# Mutating a minibinder against a MarR-type protein

The target was an HTH MarR-type domain-containing protein from Neisseriales, possibly one domain of a longer chain.

Target sequence: MTPTQRPCQYQLPQRLLRAREAVMSYFRPVLSRHGLSEQQWRVLRLLAEHGDMEAGDIAQRAGIHPPSLSGILIRMERDGLVYRNRAQNDNRRLIVSSSQRAMTLTQSIIPLSNDCYRRIEAHFSPAKLQALLALLDELENLPAPS

Starting minibinder, 72 residues: MDFREAEEVMRRFAEFLQRKIEAGAASSHGGSPIRAFIDEELAASSSLHSSEEQAAIRERYLAPFRYHMGFV

A model of the two together, with the target as the first chain:
């Protein structure tokens, strides 16, 4: 087995991926308990922040490929989480609205999300989490390679 | 804003949503419940701030939502 010349470089992307998965192991049960995928929650969060949105804007902001979003929205509408309507002035544009059921789910998820963060803080202290978030901020601002 | 302040903002938002659900207002379409909540939270001080100051305060109020709801 030949060790790499730059072991930290090979570790960094994988360590970030594994750390994300460790954190998400706390949140996924909350979402699945409410019948939501990560992508569905992302859609609901955007609608809560922005109000009614065009499907194209949802795709862009949520980072979801438009064909995939189309299937997600159909399932969400079937489950009573969103309404899909053509714009009155342009029937090529699809407007997505959140429902009362979606608001009820959001209200239920908030305290559970708070509990998830408190459980993480019990193992990874609030001070360490604060410091980590600051470092991640710096890392996210790496200049694009030229 | 520290984590405990952000958690308290989120708890008040959950209470805001509960009030809207109980009043039947949750069935109205087109609105942003987060923006409506922020408007309600800032109403006591809105007359004392310039529009630039109000915009900065609104941006600061979005941080709790990014932290607690933005886990994906």
């Amino acid at each position: 087995m030949t060790p790499t010349q730059r072991p930290c470089q090979y570790q960094l992307p994988q360590r970030l991926l594994r750390a994300r998965e460790a954190v998400m192991s706390y949140f996924r049960p909350v979402l699945s308990r409410h019948g939501l995928s990560e992508q569905q929650w992302r859609v609901l969060r955007l609608l809560a922040e922005h109000g009614d949105m065009e499907a194209g804007d949802i795709a862009q902001r949520a980072g979801i490929h438009p064909p995939s979003l189309s299937g997600i929205l159909i399932r969400m509408e079937r489950d009573g989480l969103v309404y899909r309507n053509r714009a009155q002035n342009d029937n090529r544009r699809l407007i997505v609205s959140s429902s009362q059921r979606a608001m009820t789910l959001t209200q239920s998820i908030i305290p559970l999300s708070n509990d998830c963060y408190r459980r993480i803080e019990a193992h990874f202290s609030p001070a360490k989490l604060q410091a980590l978030l600051a470092l991640l901020d710096e890392l996210e601002n790496l200049p694009a390679p030229s | 804003m520290d984590f405990r302040e952000a958690e308290e903002v989120m708890r008040r938002f959950a209470e805001f949503l509960q009030r809207k659900i109980e009043a039947g207002a949750a069935s109205s379409h087109g609105g942003s419940p987060i923006r409506a909540f922020i408007d309600e939270e800032l109403a006591a001080s809105s007359s004392l701030h310039s529009s630039e100051e109000q915009a900065a305060i609104r941006e600061r109020y979005l941080a709790p939502f990014r932290y607690h709801m933005g886990f994906v």

The target's site was mostly helical, mixing nonpolar and aromatic residues (Trp41, Ile110, Tyr117) with polar and charged ones (Glu49, Gln107, Arg118). The binder met it with three helices and their adjoining loops. All structures and binding effects here were computed, not measured, and could be mistaken. Mutations always refer to the binder.

## 1. Ala14Arg

The predicted effect of Ala14Arg was an increase in binding. In helix 1, alanine had touched the target's Ile110. Arginine reached target Gln107 and Pro111 and hydrogen-bonded to the Gln107 backbone, which plausibly explained the gain. This candidate became the running best.

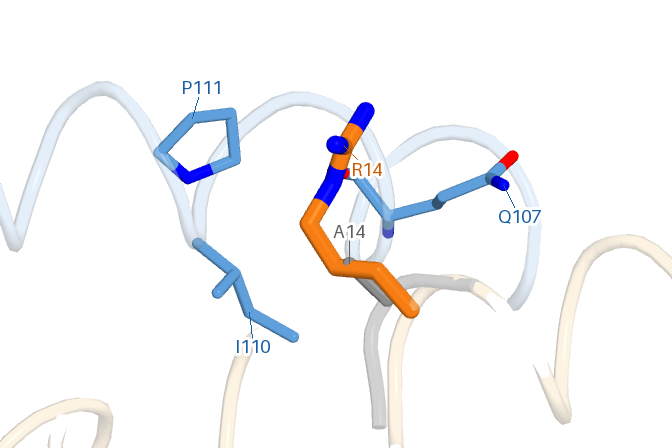
Ala14Arg near target Gln107, Ile110 and Pro111, with the old side chain gray, the new one orange and target residues blue. Each close-up shows one of several predicted models, with close polar atoms joined by dashes; the text follows the consensus of the predictions, so the two can differ.

## 2. Phe3Tyr + Arg4Pro

Following Phe3Tyr + Arg4Pro, the binder was predicted to bind more weakly. Phe3 had rested against target Pro126, Leu129, Gln130 and Leu133, while Arg4 formed a salt bridge with target Glu121. Neither replacement held a steady contact. Proline may have disturbed the start of helix 1, but its effect was not isolated. The pair was dropped.

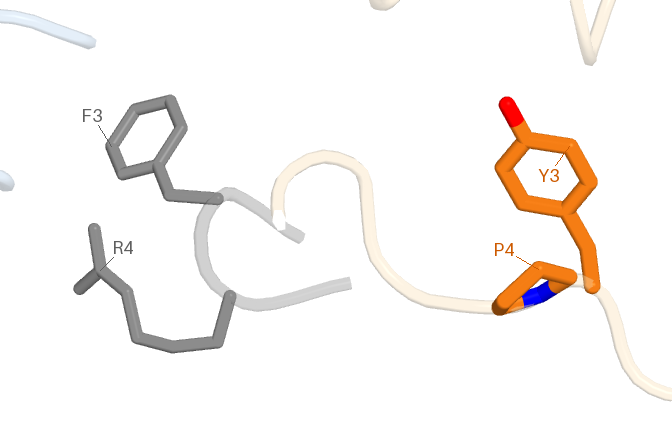
Phe3Tyr + Arg4Pro, with the old binder laid onto the new pose.

## 3. Arg14Lys + Leu17Phe

Were the binder to adopt Arg14Lys + Leu17Phe, the expected result would be a large loss of binding. Lysine kept the charge but only grazed target Gln107, losing arginine's hydrogen bond. Phe17 retained leucine's contacts and added target Thr104. The lost bond or the ring's bulk could have been responsible, and neither mutation was kept.

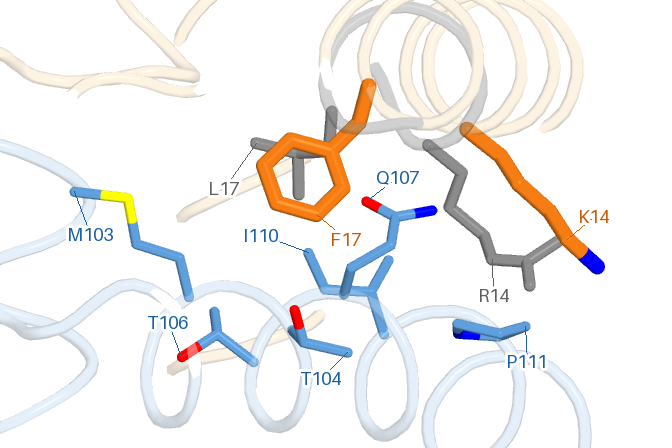
Arg14Lys + Leu17Phe near target Met103, Thr104, Gln107 and Pro111.

## 4. Ile34Phe + Met69Leu

The Ile34Phe + Met69Leu variant was predicted to bind more strongly. In helix 2, Phe34 kept the backbone hydrogen bond to target Ala48 but lost isoleucine's packing. In helix 3, Leu69 stayed against target Trp41 and traded target Arg45 for Ile110. That more hydrophobic pairing may have helped, though the mutations were not separated. Both were carried forward.

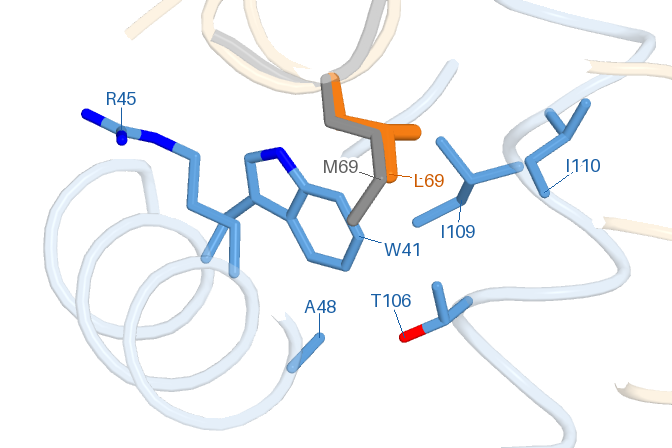
Met69Leu among target Trp41, Arg45 and Ile110.

## 5. Arg4Lys + Pro33Ser

With Arg4Lys + Pro33Ser, predicted binding stayed about level with the running best. Lys4 gave up the salt bridge to target Glu121. Loop residue 33 moved from target Ala48 and Met103 to His50, and the binder's Arg35 gained a backbone hydrogen bond with target Glu49. Gains and losses may have cancelled, and the running best stood.

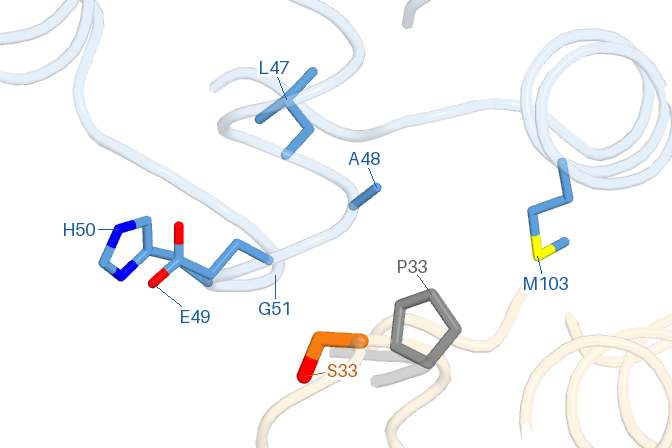
Pro33Ser near target Ala48, Glu49, His50 and Met103.

## 6. Tyr67Val

In the modelled complex, Tyr67Val sharply reduced affinity. Both residues touched target Tyr117 and hydrogen-bonded to it through their backbone, so local contacts explained little. Short, beta-branched valine may have suited helix 3 poorly, and the binder's Met1 and Phe3 also lost contacts. Tyrosine stayed.

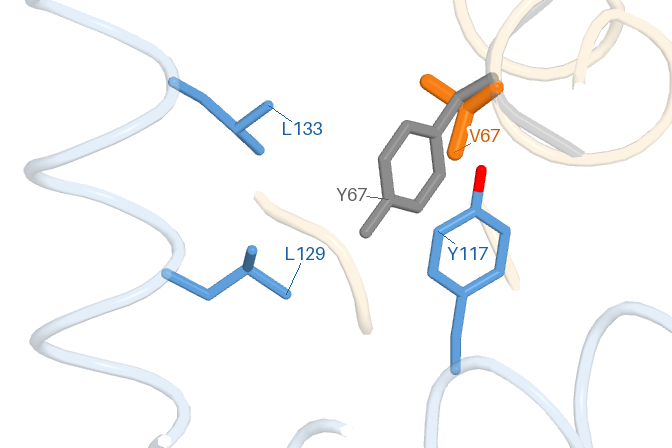
Tyr67Val beside target Tyr117, Leu129 and Leu133.

## 7. Pro33Ile + Gly70Ala

The computed effect of Pro33Ile + Gly70Ala was a large decrease in binding. Ile33 lost target Met103 but gained a backbone hydrogen bond with target Ala48. Ala70 pressed against target Arg45, which glycine had only brushed. Either replacement may have strained its loop, since proline and glycine have unusual backbone preferences. Both were discarded.

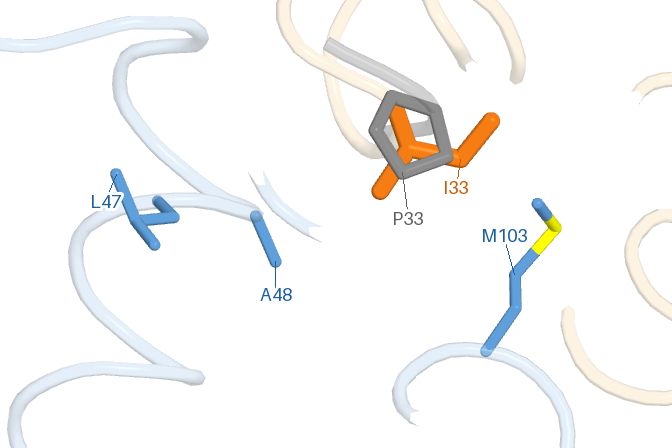
Pro33Ile near target Leu47, Ala48 and Met103.

## 8. Ala25Ser + Pro33Ser + His68Met

Following Ala25Ser + Pro33Ser + His68Met, predicted binding was stronger. Loop residue 25 made no steady contact in either form, and Met68 reproduced histidine's contacts with target Ser113 and Asn114. Ser33 again met target His50 as the binder's Arg35 gained its backbone bond to target Glu49. No single mutation could be credited, and all three entered the running best.

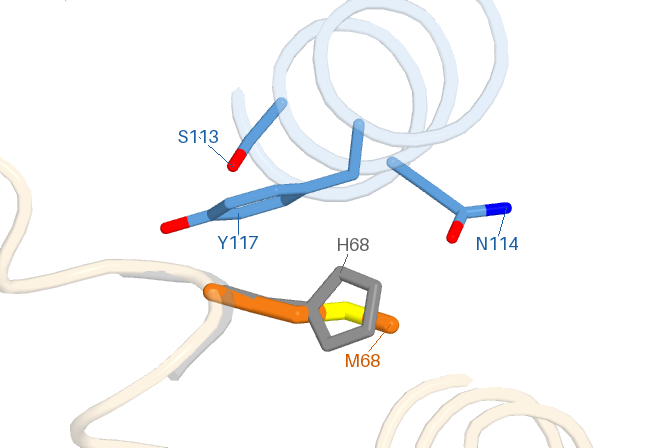
His68Met beside target Ser113, Asn114 and Tyr117.

## 9. Ala26Gly + Ser27His

Adopting Ala26Gly + Ser27His would be expected to leave binding about the same. Loop residue 26 exchanged packing against target Gln100 for a backbone hydrogen bond with it. His27 reached target Tyr83, whereas serine had no steady partner. These contacts apparently brought little net benefit, and the pair was not kept.

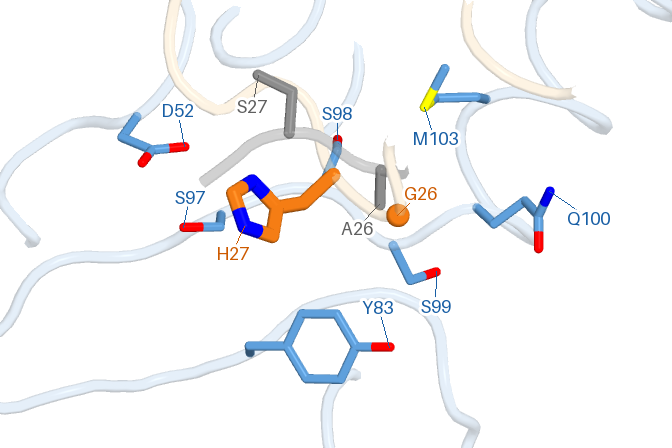
Ala26Gly + Ser27His near target Tyr83, Ser98 and Gln100.

## 10. Phe3Leu + Arg60Lys

The Phe3Leu + Arg60Lys variant was predicted to bind less strongly. Residue 3 left target Leu129, Gln130 and Leu133 for Tyr117 and Glu121. Residue 60, in helix 3, had no steady target contact before or after. The contacts did not establish which mutation was costly, and both were dropped.

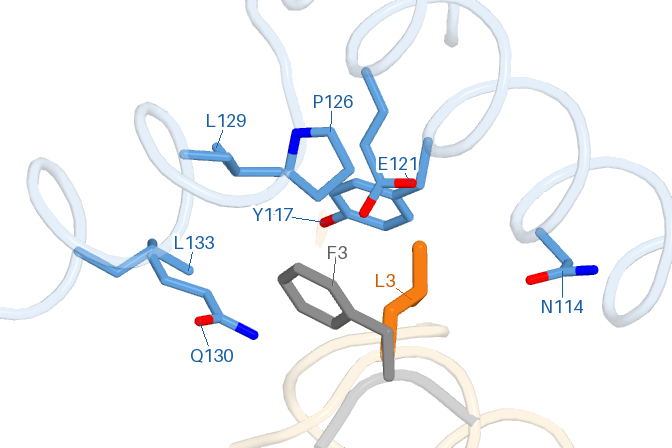
Phe3Leu among target Tyr117, Glu121, Leu129 and Leu133.

## 11. Glu7Tyr + Phe71Tyr

With Glu7Tyr + Phe71Tyr, predicted binding deteriorated greatly relative to the running best. Glu7 had formed a salt bridge with target Arg118, and Phe71 had nestled among target Phe27, Leu31, Trp41 and Ile109. The candidate could not be placed reliably, leaving its contacts unknown. Removing a charge pair or burying a hydroxyl were both plausible causes. Neither mutation was retained.

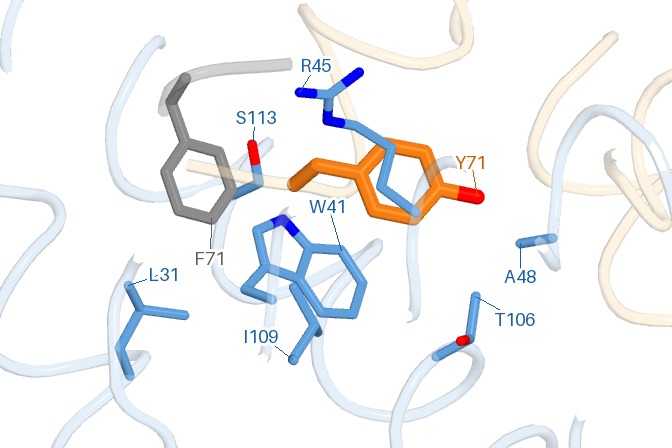
Phe71Tyr laid onto the earlier design's pose, near target Leu31, Trp41 and Ile109.

## 12. Ser27His

In the modelled complex, Ser27His alone was roughly neutral for affinity. Histidine again reached target Tyr83, and the binder's Ala26 and Ser28 gained backbone hydrogen bonds with target Gln100 and Ser98, respectively. The cost of ordering a flexible loop may have offset them. The running best was unchanged.

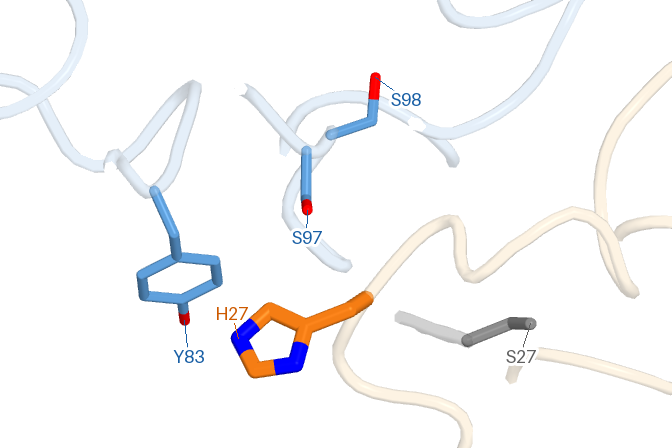
Ser27His beside target Tyr83, Ser97 and Ser98.

## 13. Met10Trp + Arg14Val

The predicted change for Met10Trp + Arg14Val was a large decrease in binding. Methionine had packed against target Ile110, which tryptophan only skimmed. Val14 touched target Gln107 and Ile110 but could not supply arginine's side-chain hydrogen bond. That loss echoed candidate 3, although tryptophan's bulk might equally have mattered. The pair was rejected.

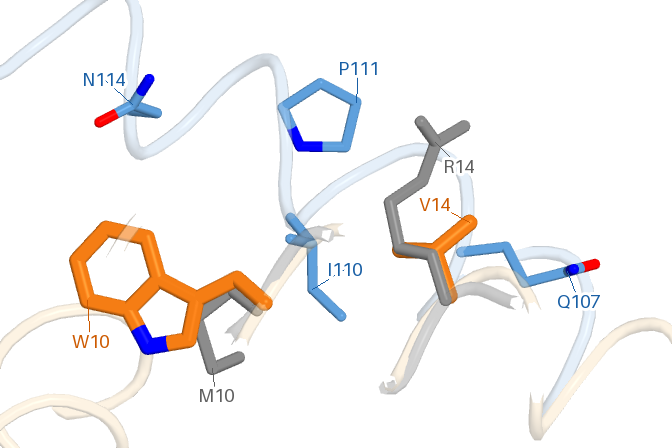
Met10Trp + Arg14Val near target Gln107, Ile110, Pro111 and Asn114.

## 14. Phe3Thr + Tyr67Met

Following Phe3Thr + Tyr67Met, the binder was predicted to bind about as strongly as before. Thr3 let go of target Leu129, Gln130 and Leu133. Met67 lost tyrosine's packing but kept the backbone bond to target Tyr117. Neither ring therefore seemed essential, and methionine perhaps suited the helix better than valine had. The running best stood.

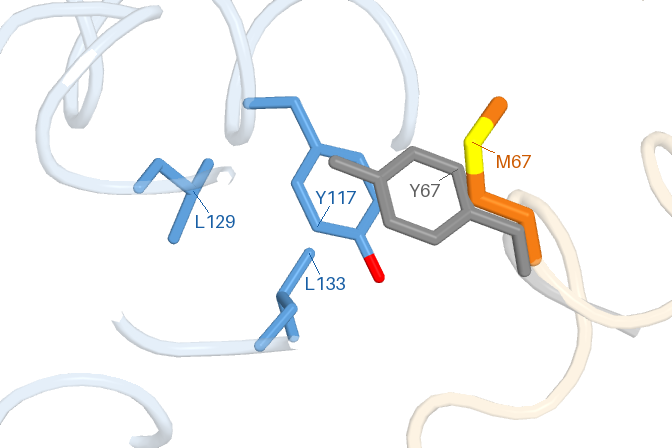
Tyr67Met beside target Tyr117, Leu129 and Leu133.

## 15. Phe3Leu

Were the binder to take on Phe3Leu alone, little change in binding would be expected. Leucine left the patch around target Leu129 and touched target Glu121 instead. This suggested that candidate 10 had suffered from Arg60Lys or from the combination. The mutation was not kept.

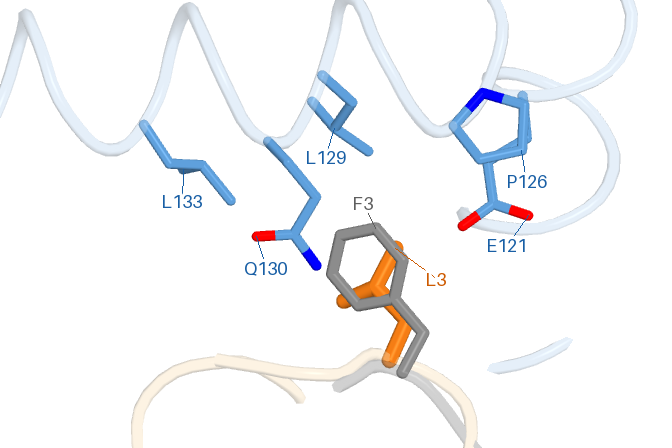
Phe3Leu near target Glu121, Leu129, Gln130 and Leu133.

## 16. Met1Leu + Phe3Met + Ile21Ser

The Met1Leu + Phe3Met + Ile21Ser variant was computed to bind less strongly. Leu1 lost the backbone bond to target Gln130, and Met3 left phenylalanine's patch, merely grazing target Asn114 and Glu121. In helix 1, Ser21 hydrogen-bonded to target Gln100 but lost isoleucine's packing against Gln100 and Met103. Since position 3 had tolerated substitutions, that lost packing was a reasonable but unproven suspect. All three were dropped.

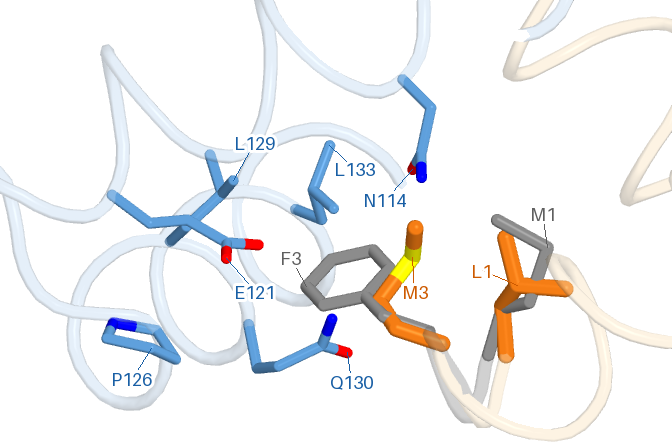
Met1Leu + Phe3Met near target Asn114, Glu121 and Gln130.

## 17. Ser27His + Pro64Tyr

With Ser27His + Pro64Tyr, predicted binding improved over the running best. Neither position held a steady target contact before or after, although the binder's Phe3 regained target Pro126. Ser27His alone had been neutral, pointing to Pro64Tyr or the combination. Replacing proline may have steadied helix 3 by restoring a backbone hydrogen-bond donor. Both were carried forward.

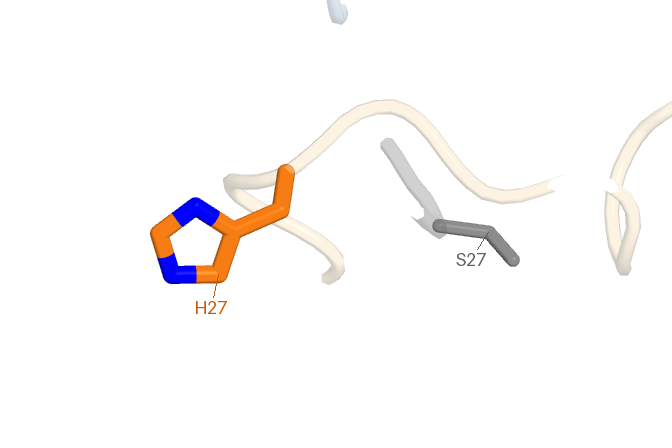
Ser27His, with the old binder laid onto the new pose.

## 18. Phe65Lys + Leu69Arg

Phe65Lys + Leu69Arg greatly reduced the modelled affinity. In helix 3, Phe65 had lain against target Ala48 and Glu49, and Leu69 against target Trp41 and Ile110. No dependable arrangement of the new complex emerged. Two positive charges on this nonpolar helix face were probably costly to bury, and the candidate was discarded.

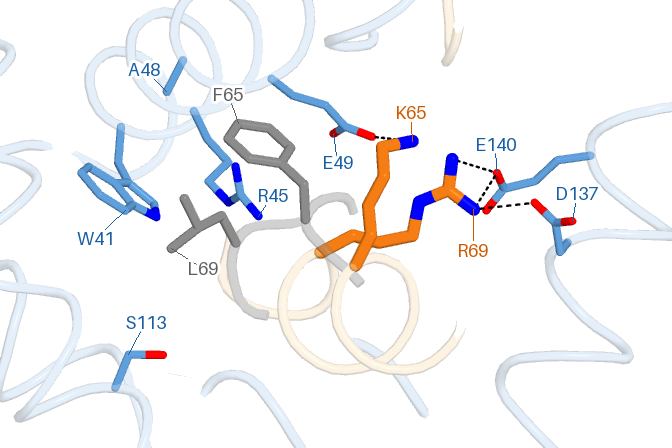
Phe65Lys + Leu69Arg with target Trp41, Arg45, Ala48 and Glu49.

## The final design and what the target favors

Candidate 17 was the overall best, with a confidently modelled interface and far better predicted binding than the start. It carried Ala14Arg + Ala25Ser + Ser27His + Pro33Ser + Ile34Phe + Pro64Tyr + His68Met + Met69Leu.

Final sequence: MDFREAEEVMRRFREFLQRKIEAGSAHSHGGSSFRAFIDEELAASSSLHSSEEQAAIRERYLAYFRYMLGFV

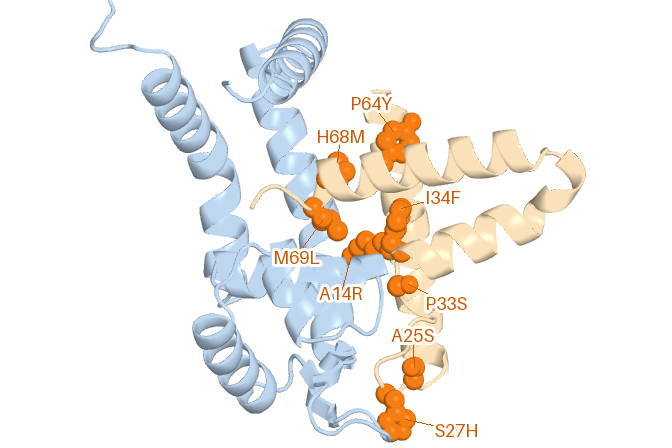
The final complex, with the target pale blue, the binder pale orange and side chains that differ from the start as orange spheres.

The predictions favored nonpolar binder residues around the target's Trp41 and Ile110, supplied by Leu69, Phe71 and Val72 near the C-terminus and Met10 and Phe13 in helix 1. They also favored arginine at binder position 14, able to reach the target's Gln107 backbone. The preferred design paired its Glu7 with target Arg118 and held target Ala48 and Glu49 through its Phe65 and the backbone of its residues 34 and 35. Binder positions 3 and 67 accepted some non-aromatic replacements, and extra contacts around position 27 brought no clear gain.

The predictions argued most directly against valine at binder position 67. With less certainty, because these mutations came in groups, they discouraged charges at 65 and 69, tyrosine at 7 and 71, bulkier residues at 10, 17 and 70, serine at 21, and proline within helices.